# Reshaping a minibinder against Listeria prophage P1 protein 11

The target was prophage P1 protein 11, a phage transcription regulator from Listeria.

Target sequence: MNDHELIFERLYFLLRERNLTMNRLATLSGLRQSTLSSLEARPTGVPKADTIRLICQALEISVHEFLDFPPYNEVER

Starting 91-residue minibinder: SIRHEIFRVFFRLWEESNRFSPENREEFRKVLDEHYKIILRFMRAASRTGLEDSEEFLRELEELFKKVRERLERVLKRLEERDRRERRRRQ

The predicted pose of the binder on its target:
Amino acid sequence: MNDHELIFERLYFLLRERNLTMNRLATLSGLRQSTLSSLEARPTGVPKADTIRLICQALEISVHEFLDFPPYNEVER
Amino acid sequence: SIRHEIFRVFFRLWEESNRFSPENREEFRKVLDEHYKIILRFMRAASRTGLEDSEEFLRELEELFKKVRERLERVLKRLEERDRRERRRRQ
């Protein structure tokens, strides 16, 4: 499973918990709706750190909490 | 991957239910969650036996997902029609 899939599956989970659509998230984050939709549509599309920060601000969580799942919360050996 | 496609489709169906009245939305989301659990149990069973990457399992998962998706789309269509009728009666 690549980073695109990991990030968007996490995002789907958080959006459902908060009863938010992807379009509503874009609005709350100050992002263009095309920014999120194009990242979602690309098989390797991964948001840059600044986009993740804006998303997390809109979701009222830290970037640490957003990434607190495997493999991002582990160190592979 | 088929796993990611499943999550994406379930999220899209969840989003589409936002346009319903609260009662119809909750009814659809309960059906959605029931079918999601069926798929999760199927995937979990394959993981326990180490078969989650076999061609046979992936084919079976695709068939299960196709049947579940068809069922959910029929339920969605039925609730869309009910929701539309209810809005007309209030107007």

The site ran along a target helix bearing acidic E5 and E9, aromatic Y12, hydrophobic L15 and basic R16, then through the N19–T21 loop to M22, with E40 nearby. The binder laid its first helix across this surface, with support from its second.

All structures and binding changes were computed predictions, not laboratory measurements. Each variant was made from the template, meaning the best design so far. Below, residues belong to the binder unless marked as the target's.

## 1. H4→L + R8→G + E15→D

H4 had touched target E5 and hydrogen-bonded to target E9, while R8 lay against target Y12. E15 had met target T21 and hydrogen-bonded to the target's M22 backbone. When these substitutions entered the template, predicted binding weakened greatly, and they were dropped. No reliable pose emerged, so the cause was uncertain, though glycine tends to destabilize helices.

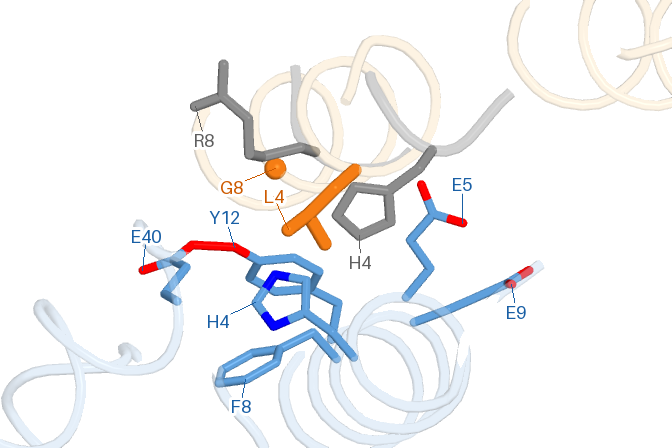
H4→L + R8→G near target E5, E9 and Y12, with old side chains gray, new ones orange and target residues blue. Throughout, dashed lines are the polar contacts of just the one model drawn; the text goes by what most predictions agree on, which may be fewer bonds.

## 2. F7→Y + R8→K

F7 had rested against target E9, and R8 against target Y12. This variant was predicted to bind better and became the template. Y7 touched both target E9 and Y12, while K8 reached target E40 as well as Y12. The broader aromatic contact or the lysine beside an acid may have helped, but their effects were not separated.

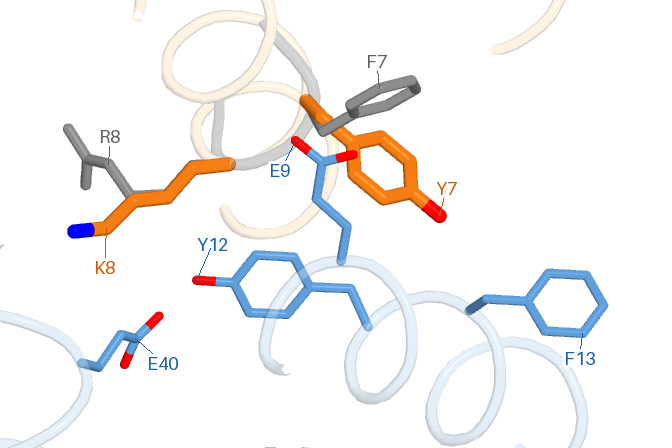
F7→Y + R8→K beside target E9, Y12 and E40.

## 3. W14→Y + S17→G + M43→I

W14 had covered target R16, N19 and L20, whereas S17 and M43 had no lasting target contact. In the model, the variant engaged the target more strongly than the template did, and replaced it.

Y14 leaned on target R16 and hydrogen-bonded to it, while G17 and I43 found no steady partner. N18 and R25 gained contacts with target N19, although K8 lost its packing against target E40. Smaller side chains at 14 and 17 perhaps let the binder settle against the target's loop.

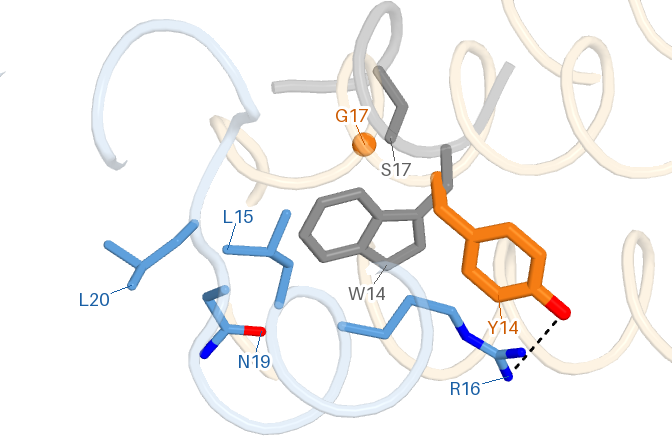
W14→Y + S17→G beside target R16, N19 and L20.

## 4. Y7→M + F11→W + R48→E

Y7 had contacted target E9, Y12 and R16, and F11 had nestled among target Y12, L15 and R16. R48 lay outside the interface. The combination sharply weakened predicted affinity and was discarded. The binder could not be placed confidently, possibly because tryptophan was too large for the space F11 had filled.

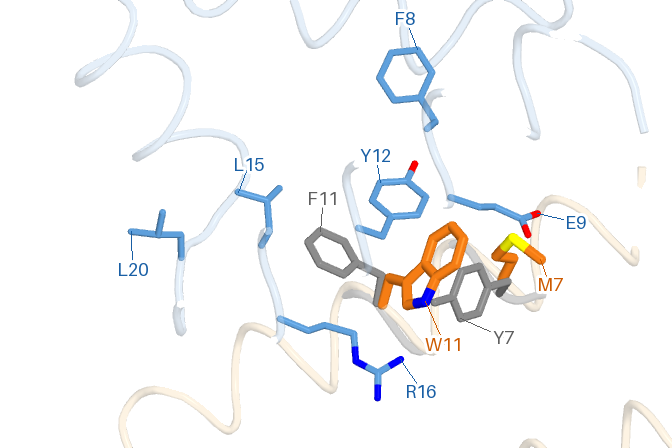
F11→W + Y7→M overlaid on the template's pose, near target Y12, L15 and R16.

## 5. N18→F + R25→F + R29→F

All three original residues had contacted target N19, with N18 and R29 forming hydrogen bonds, and R29 had also bonded to the target's R16 backbone. With the phenylalanines introduced, modelled binding fell steeply, so the template stayed. F18 touched target N19 and T21, but F25 and F29 made no lasting contact. Losing the hydrogen bonds, which phenyl rings could not replace, probably contributed.

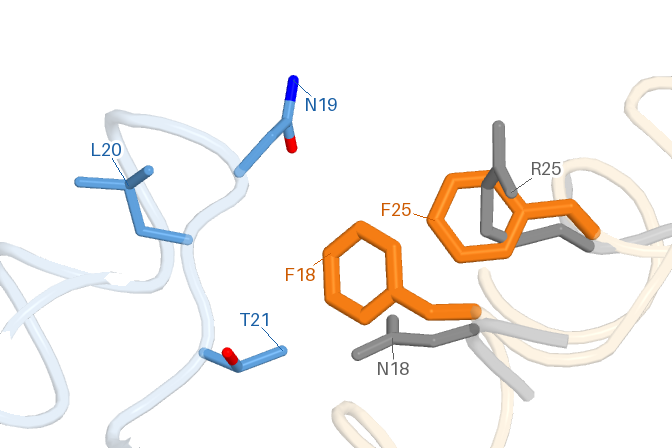
N18→F + R25→F near target N19 and T21, with the old binder overlaid on the new pose.

## 6. Y7→L + R12→Y

Y7 had spanned target E9 and Y12 and hydrogen-bonded to target R16, while R12 formed a salt bridge with target E40. The variant was expected to bind far worse and was set aside. L7 retained only target E9, and the binder's new Y12 traded the salt bridge for a hydrogen bond and packing. Reduced coverage and the missing charge pair were both plausible causes.

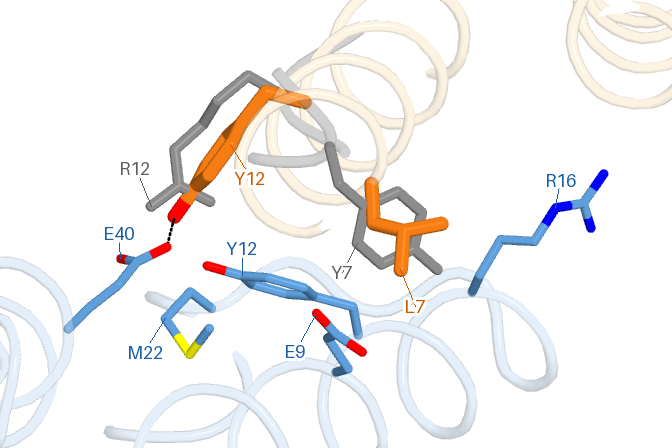
Y7→L + R12→Y with target E9, Y12, R16 and E40.

## 7. E15→D + R29→M

E15 had hydrogen-bonded to the target's M22 backbone, and R29 to target R16 and N19. The variant engaged the target much less strongly than the template in the prediction, and was not kept. No dependable pose was found. Aspartate, one carbon shorter than glutamate, may have fallen short of the backbone, and methionine lacked arginine's hydrogen-bond donors.

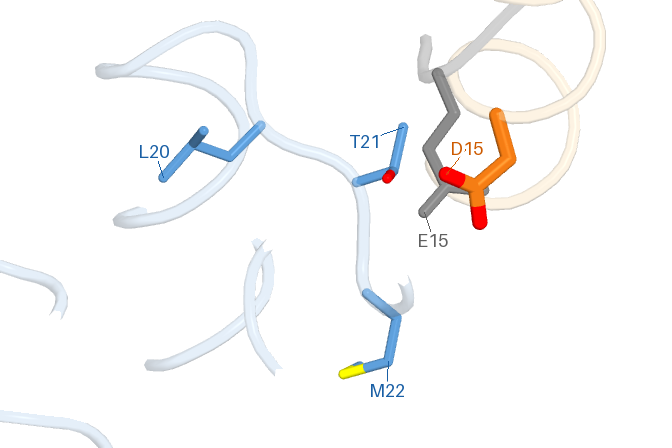
E15→D beside target L20, T21 and M22.

## 8. F11→Y + E15→I + D33→E

F11 had sat against target Y12, L15 and R16, E15 had met target T21 and M22, and D33 had formed a salt bridge with target R16. These substitutions greatly lowered computed affinity and were rejected. The pose was too uncertain to interpret, although an isoleucine side chain could not have accepted E15's hydrogen bond.

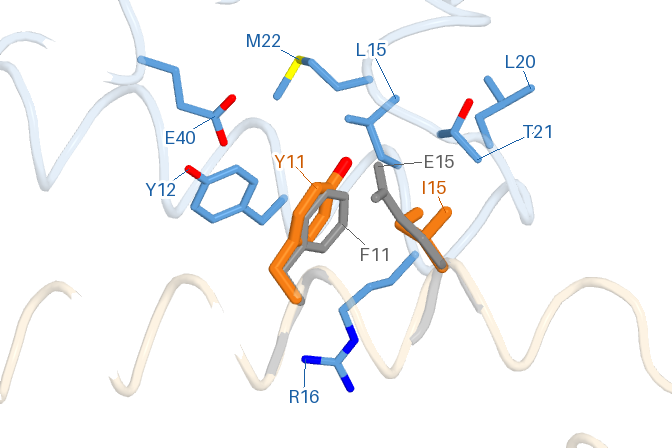
F11→Y + E15→I overlaid on the template's pose, near target Y12, L15, T21 and M22.

## 9. R3→L + N18→V + R25→L

R3 had paired with the opposite charge of target E9, while N18 and R25 touched target N19. Introducing these substitutions left predicted binding far weaker, and the template stood. No clear arrangement emerged, but hydrocarbon side chains may have been poor partners for these polar target residues.

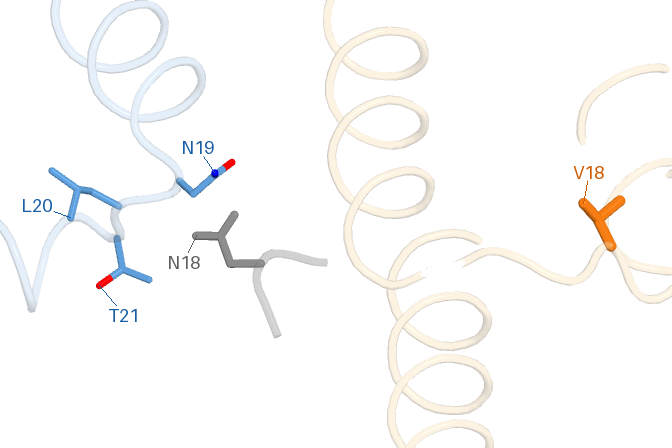
N18→V overlaid on the template's pose, near target N19, L20 and T21.

## 10. Y7→R + L40→E

Y7 had touched target E9, Y12 and R16, whereas L40 had no steady target partner. The variant was predicted to bind much worse and was dropped. Its placement was unreliable. Arginine might have been repelled by target R16, or the new glutamate might have disturbed the binder's own fold.

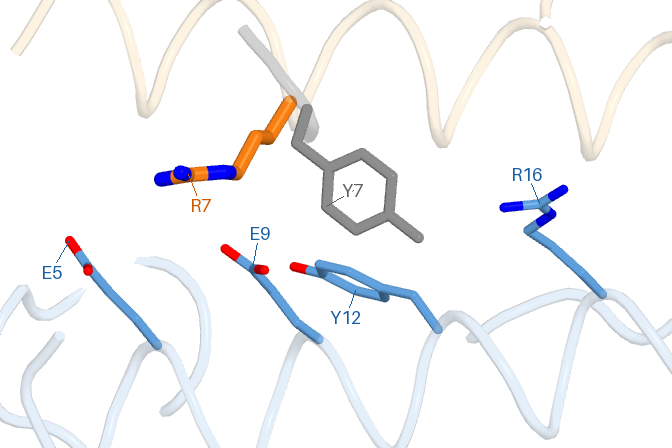
Y7→R overlaid on the template's pose, near target E9, Y12 and R16.

## 11. S1→G + F11→I + E15→Q

S1 had hydrogen-bonded to target E5, F11 had adjoined target Y12, L15 and R16, and E15 had reached target T21 and M22. As modelled, the variant engaged the target far less strongly than the template, which was retained. No trustworthy contacts could be read. Branched isoleucine may have fitted poorly in place of a flat ring, and glutamine kept glutamate's length without its charge.

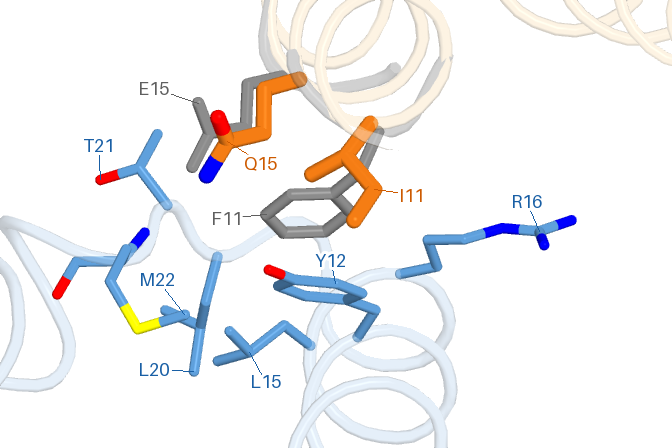
F11→I + E15→Q overlaid on the template's pose, near target Y12, L15 and M22.

## 12. R12→E + Y14→E + E15→S

R12 had paired with target E40, Y14 with target R16, and E15 with target T21 and M22. This set severely weakened expected affinity and was discarded. The pose was unresolved, but the charge reversal at 12 could have turned attraction to target E40 into repulsion.

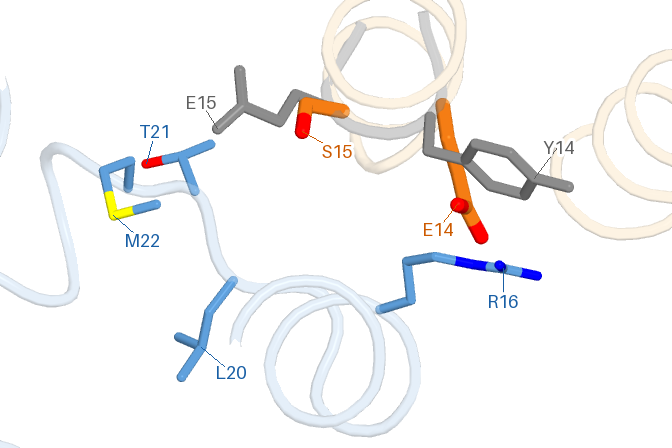
E15→S + Y14→E overlaid on the template's pose, near target R16, T21 and M22.

## 13. F11→M + E15→K

F11 had pressed against target Y12, L15 and R16, while E15 bonded to the target's M22 backbone. With both replaced, computed binding dropped sharply, leaving the template unchanged. There was no convincing pose. Lysine could not accept a backbone hydrogen bond, and flexible methionine may have been a poor stand-in for the ring.

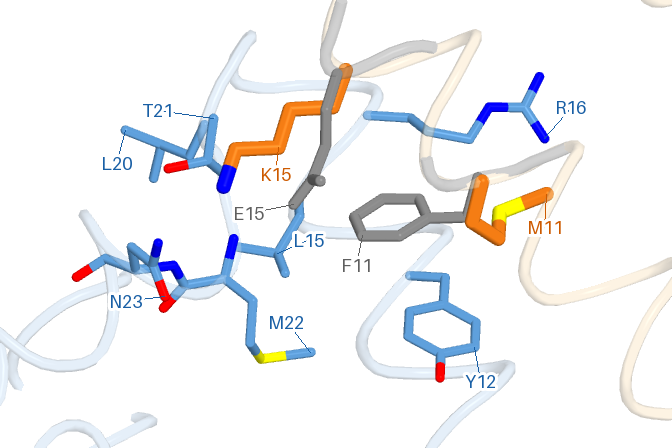
F11→M + E15→K overlaid on the template's pose, near target Y12, L15, T21 and M22.

## 14. R12→K + N18→M + E62→R

R12 had formed a salt bridge with target E40, N18 had bonded to the target's N19 backbone, and E62, in the third helix, lay outside the interface. The variant was predicted to bind better and became the template.

K12 kept the salt bridge, M18 lay across target N19 and T21, and R62 made no steady contact. Y14 gained hydrogen bonds to the backbone of target L15 and L20, and K8 again packed against target E40, while S1, R25 and R29 gave up some contacts. A better fit around the target's loop may have helped. Touching target N19 and T21 was no guarantee, however, since F18 had done so in variant 5.

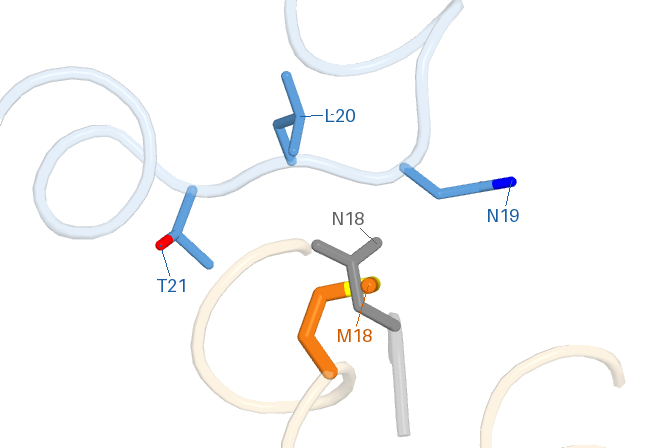
N18→M beside target N19, L20 and T21.

## 15. Y7→A + K8→R + F11→P

Y7, K8 and F11 had surrounded target Y12, also touching target E9, E40 and L15, respectively. The variant's predicted hold on the target was far weaker than the template's, and it was abandoned. No reliable complex emerged. Removing both rings probably cost packing, and proline may have distorted the first helix.

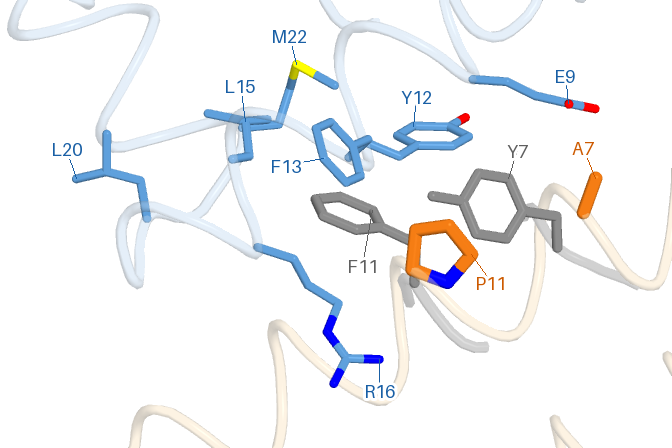
F11→P + Y7→A overlaid on the template's pose, near target E9, Y12 and L15.

## 16. Y7→V + K12→R + E15→H

Y7 had rested on target E9 and Y12, K12 had paired with target E40, and E15 had met target T21 and M22. The substitutions greatly reduced modelled affinity and were not carried forward. The pose was uncertain, but earlier templates had tolerated R12, making positions 7 and 15 the likelier causes.

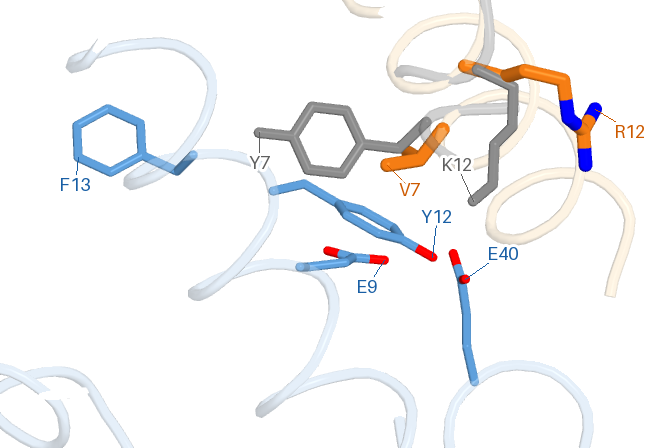
Y7→V + K12→R overlaid on the template's pose, near target E9, Y12 and E40.

## 17. S1→R + Y7→N + Y14→N

S1 had bonded through its backbone to target E5, Y7 had touched target E9 and Y12, and Y14 had contacted target L15, R16 and L20. When these substitutions were introduced, predicted binding weakened greatly, so the template remained. N7 hydrogen-bonded to target E9, but R1 only grazed target E5 and N14 scarcely reached target R16. The small amides apparently could not cover the surface that the rings had.

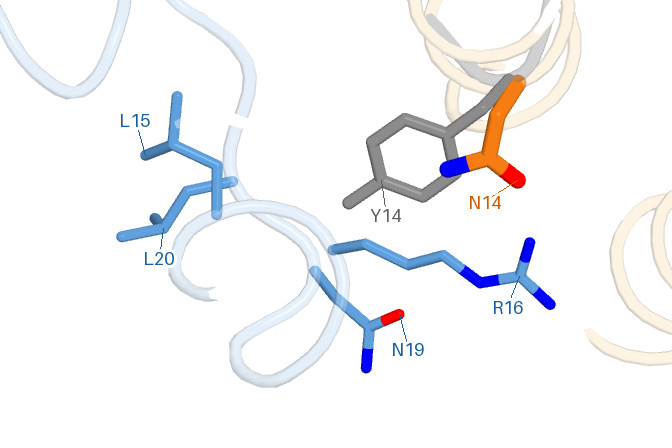
Y14→N beside target L15, R16 and L20.

## 18. H4→F + Y14→W + S21→T

H4 had touched target E5 and hydrogen-bonded to target E9, and Y14 had bonded to the backbone of target L15 and L20. S21, in a loop, had no steady partner. The variant was expected to bind about equally well, and the template was kept.

F4 spread across target H4, E5, F8, E9 and Y12, W14 covered target R16, N19 and L20, and the binder's T21 stayed out of the interface. Wider packing may have offset the lost hydrogen bonds.

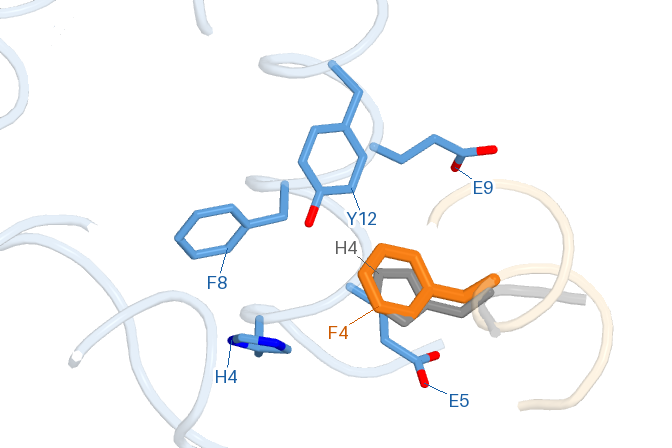
H4→F among target H4, E5, F8, E9 and Y12.

## The final design and what the target favors

The best design was variant 14, predicted to bind far better than the start. It carried F7→Y + R8→K + R12→K + W14→Y + S17→G + N18→M + M43→I + E62→R.

Final sequence: SIRHEIYKVFFKLYEEGMRFSPENREEFRKVLDEHYKIILRFIRAASRTGLEDSEEFLRELRELFKKVRERLERVLKRLEERDRRERRRRQ

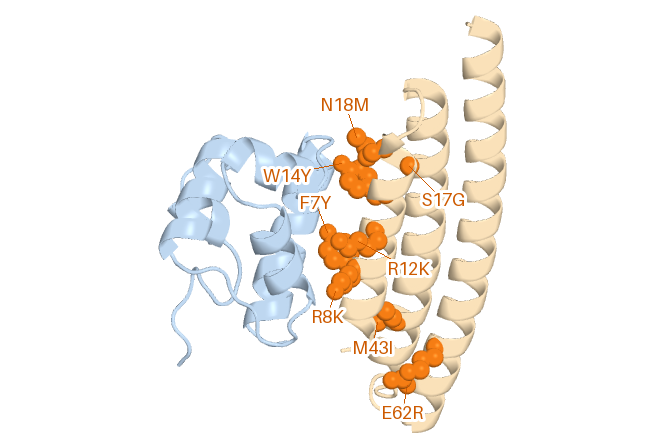
The whole final complex, with the target pale blue, the binder pale orange and side chains that differ from the start as orange spheres.

The predictions favored an interface carried by the binder's first helix, although substitutions always came in groups, so each preference is an inference. Its aromatic center had tyrosine at 7 against target E9 and Y12, phenylalanine at 11 against target Y12 and L15, and tyrosine, or possibly tryptophan, at 14 against target R16 and L20. Position 4 accommodated histidine or phenylalanine.

Around those rings, the predictions favored glutamate at 15 for the target's M22 backbone, lysines at 8 and 12 near target E40, and methionine at 18 over the target's loop. From the second helix, R29 supplied a hydrogen bond to target N19, and D33 a salt bridge to target R16.

The clearest changes to avoid were replacements of F11 or E15, since every variant altering either lost a reliable pose. The predictions also argued against nonaromatic residues at 7 or 14, removing the positive charge at 12, and hydrophobic replacements for R25 or R29.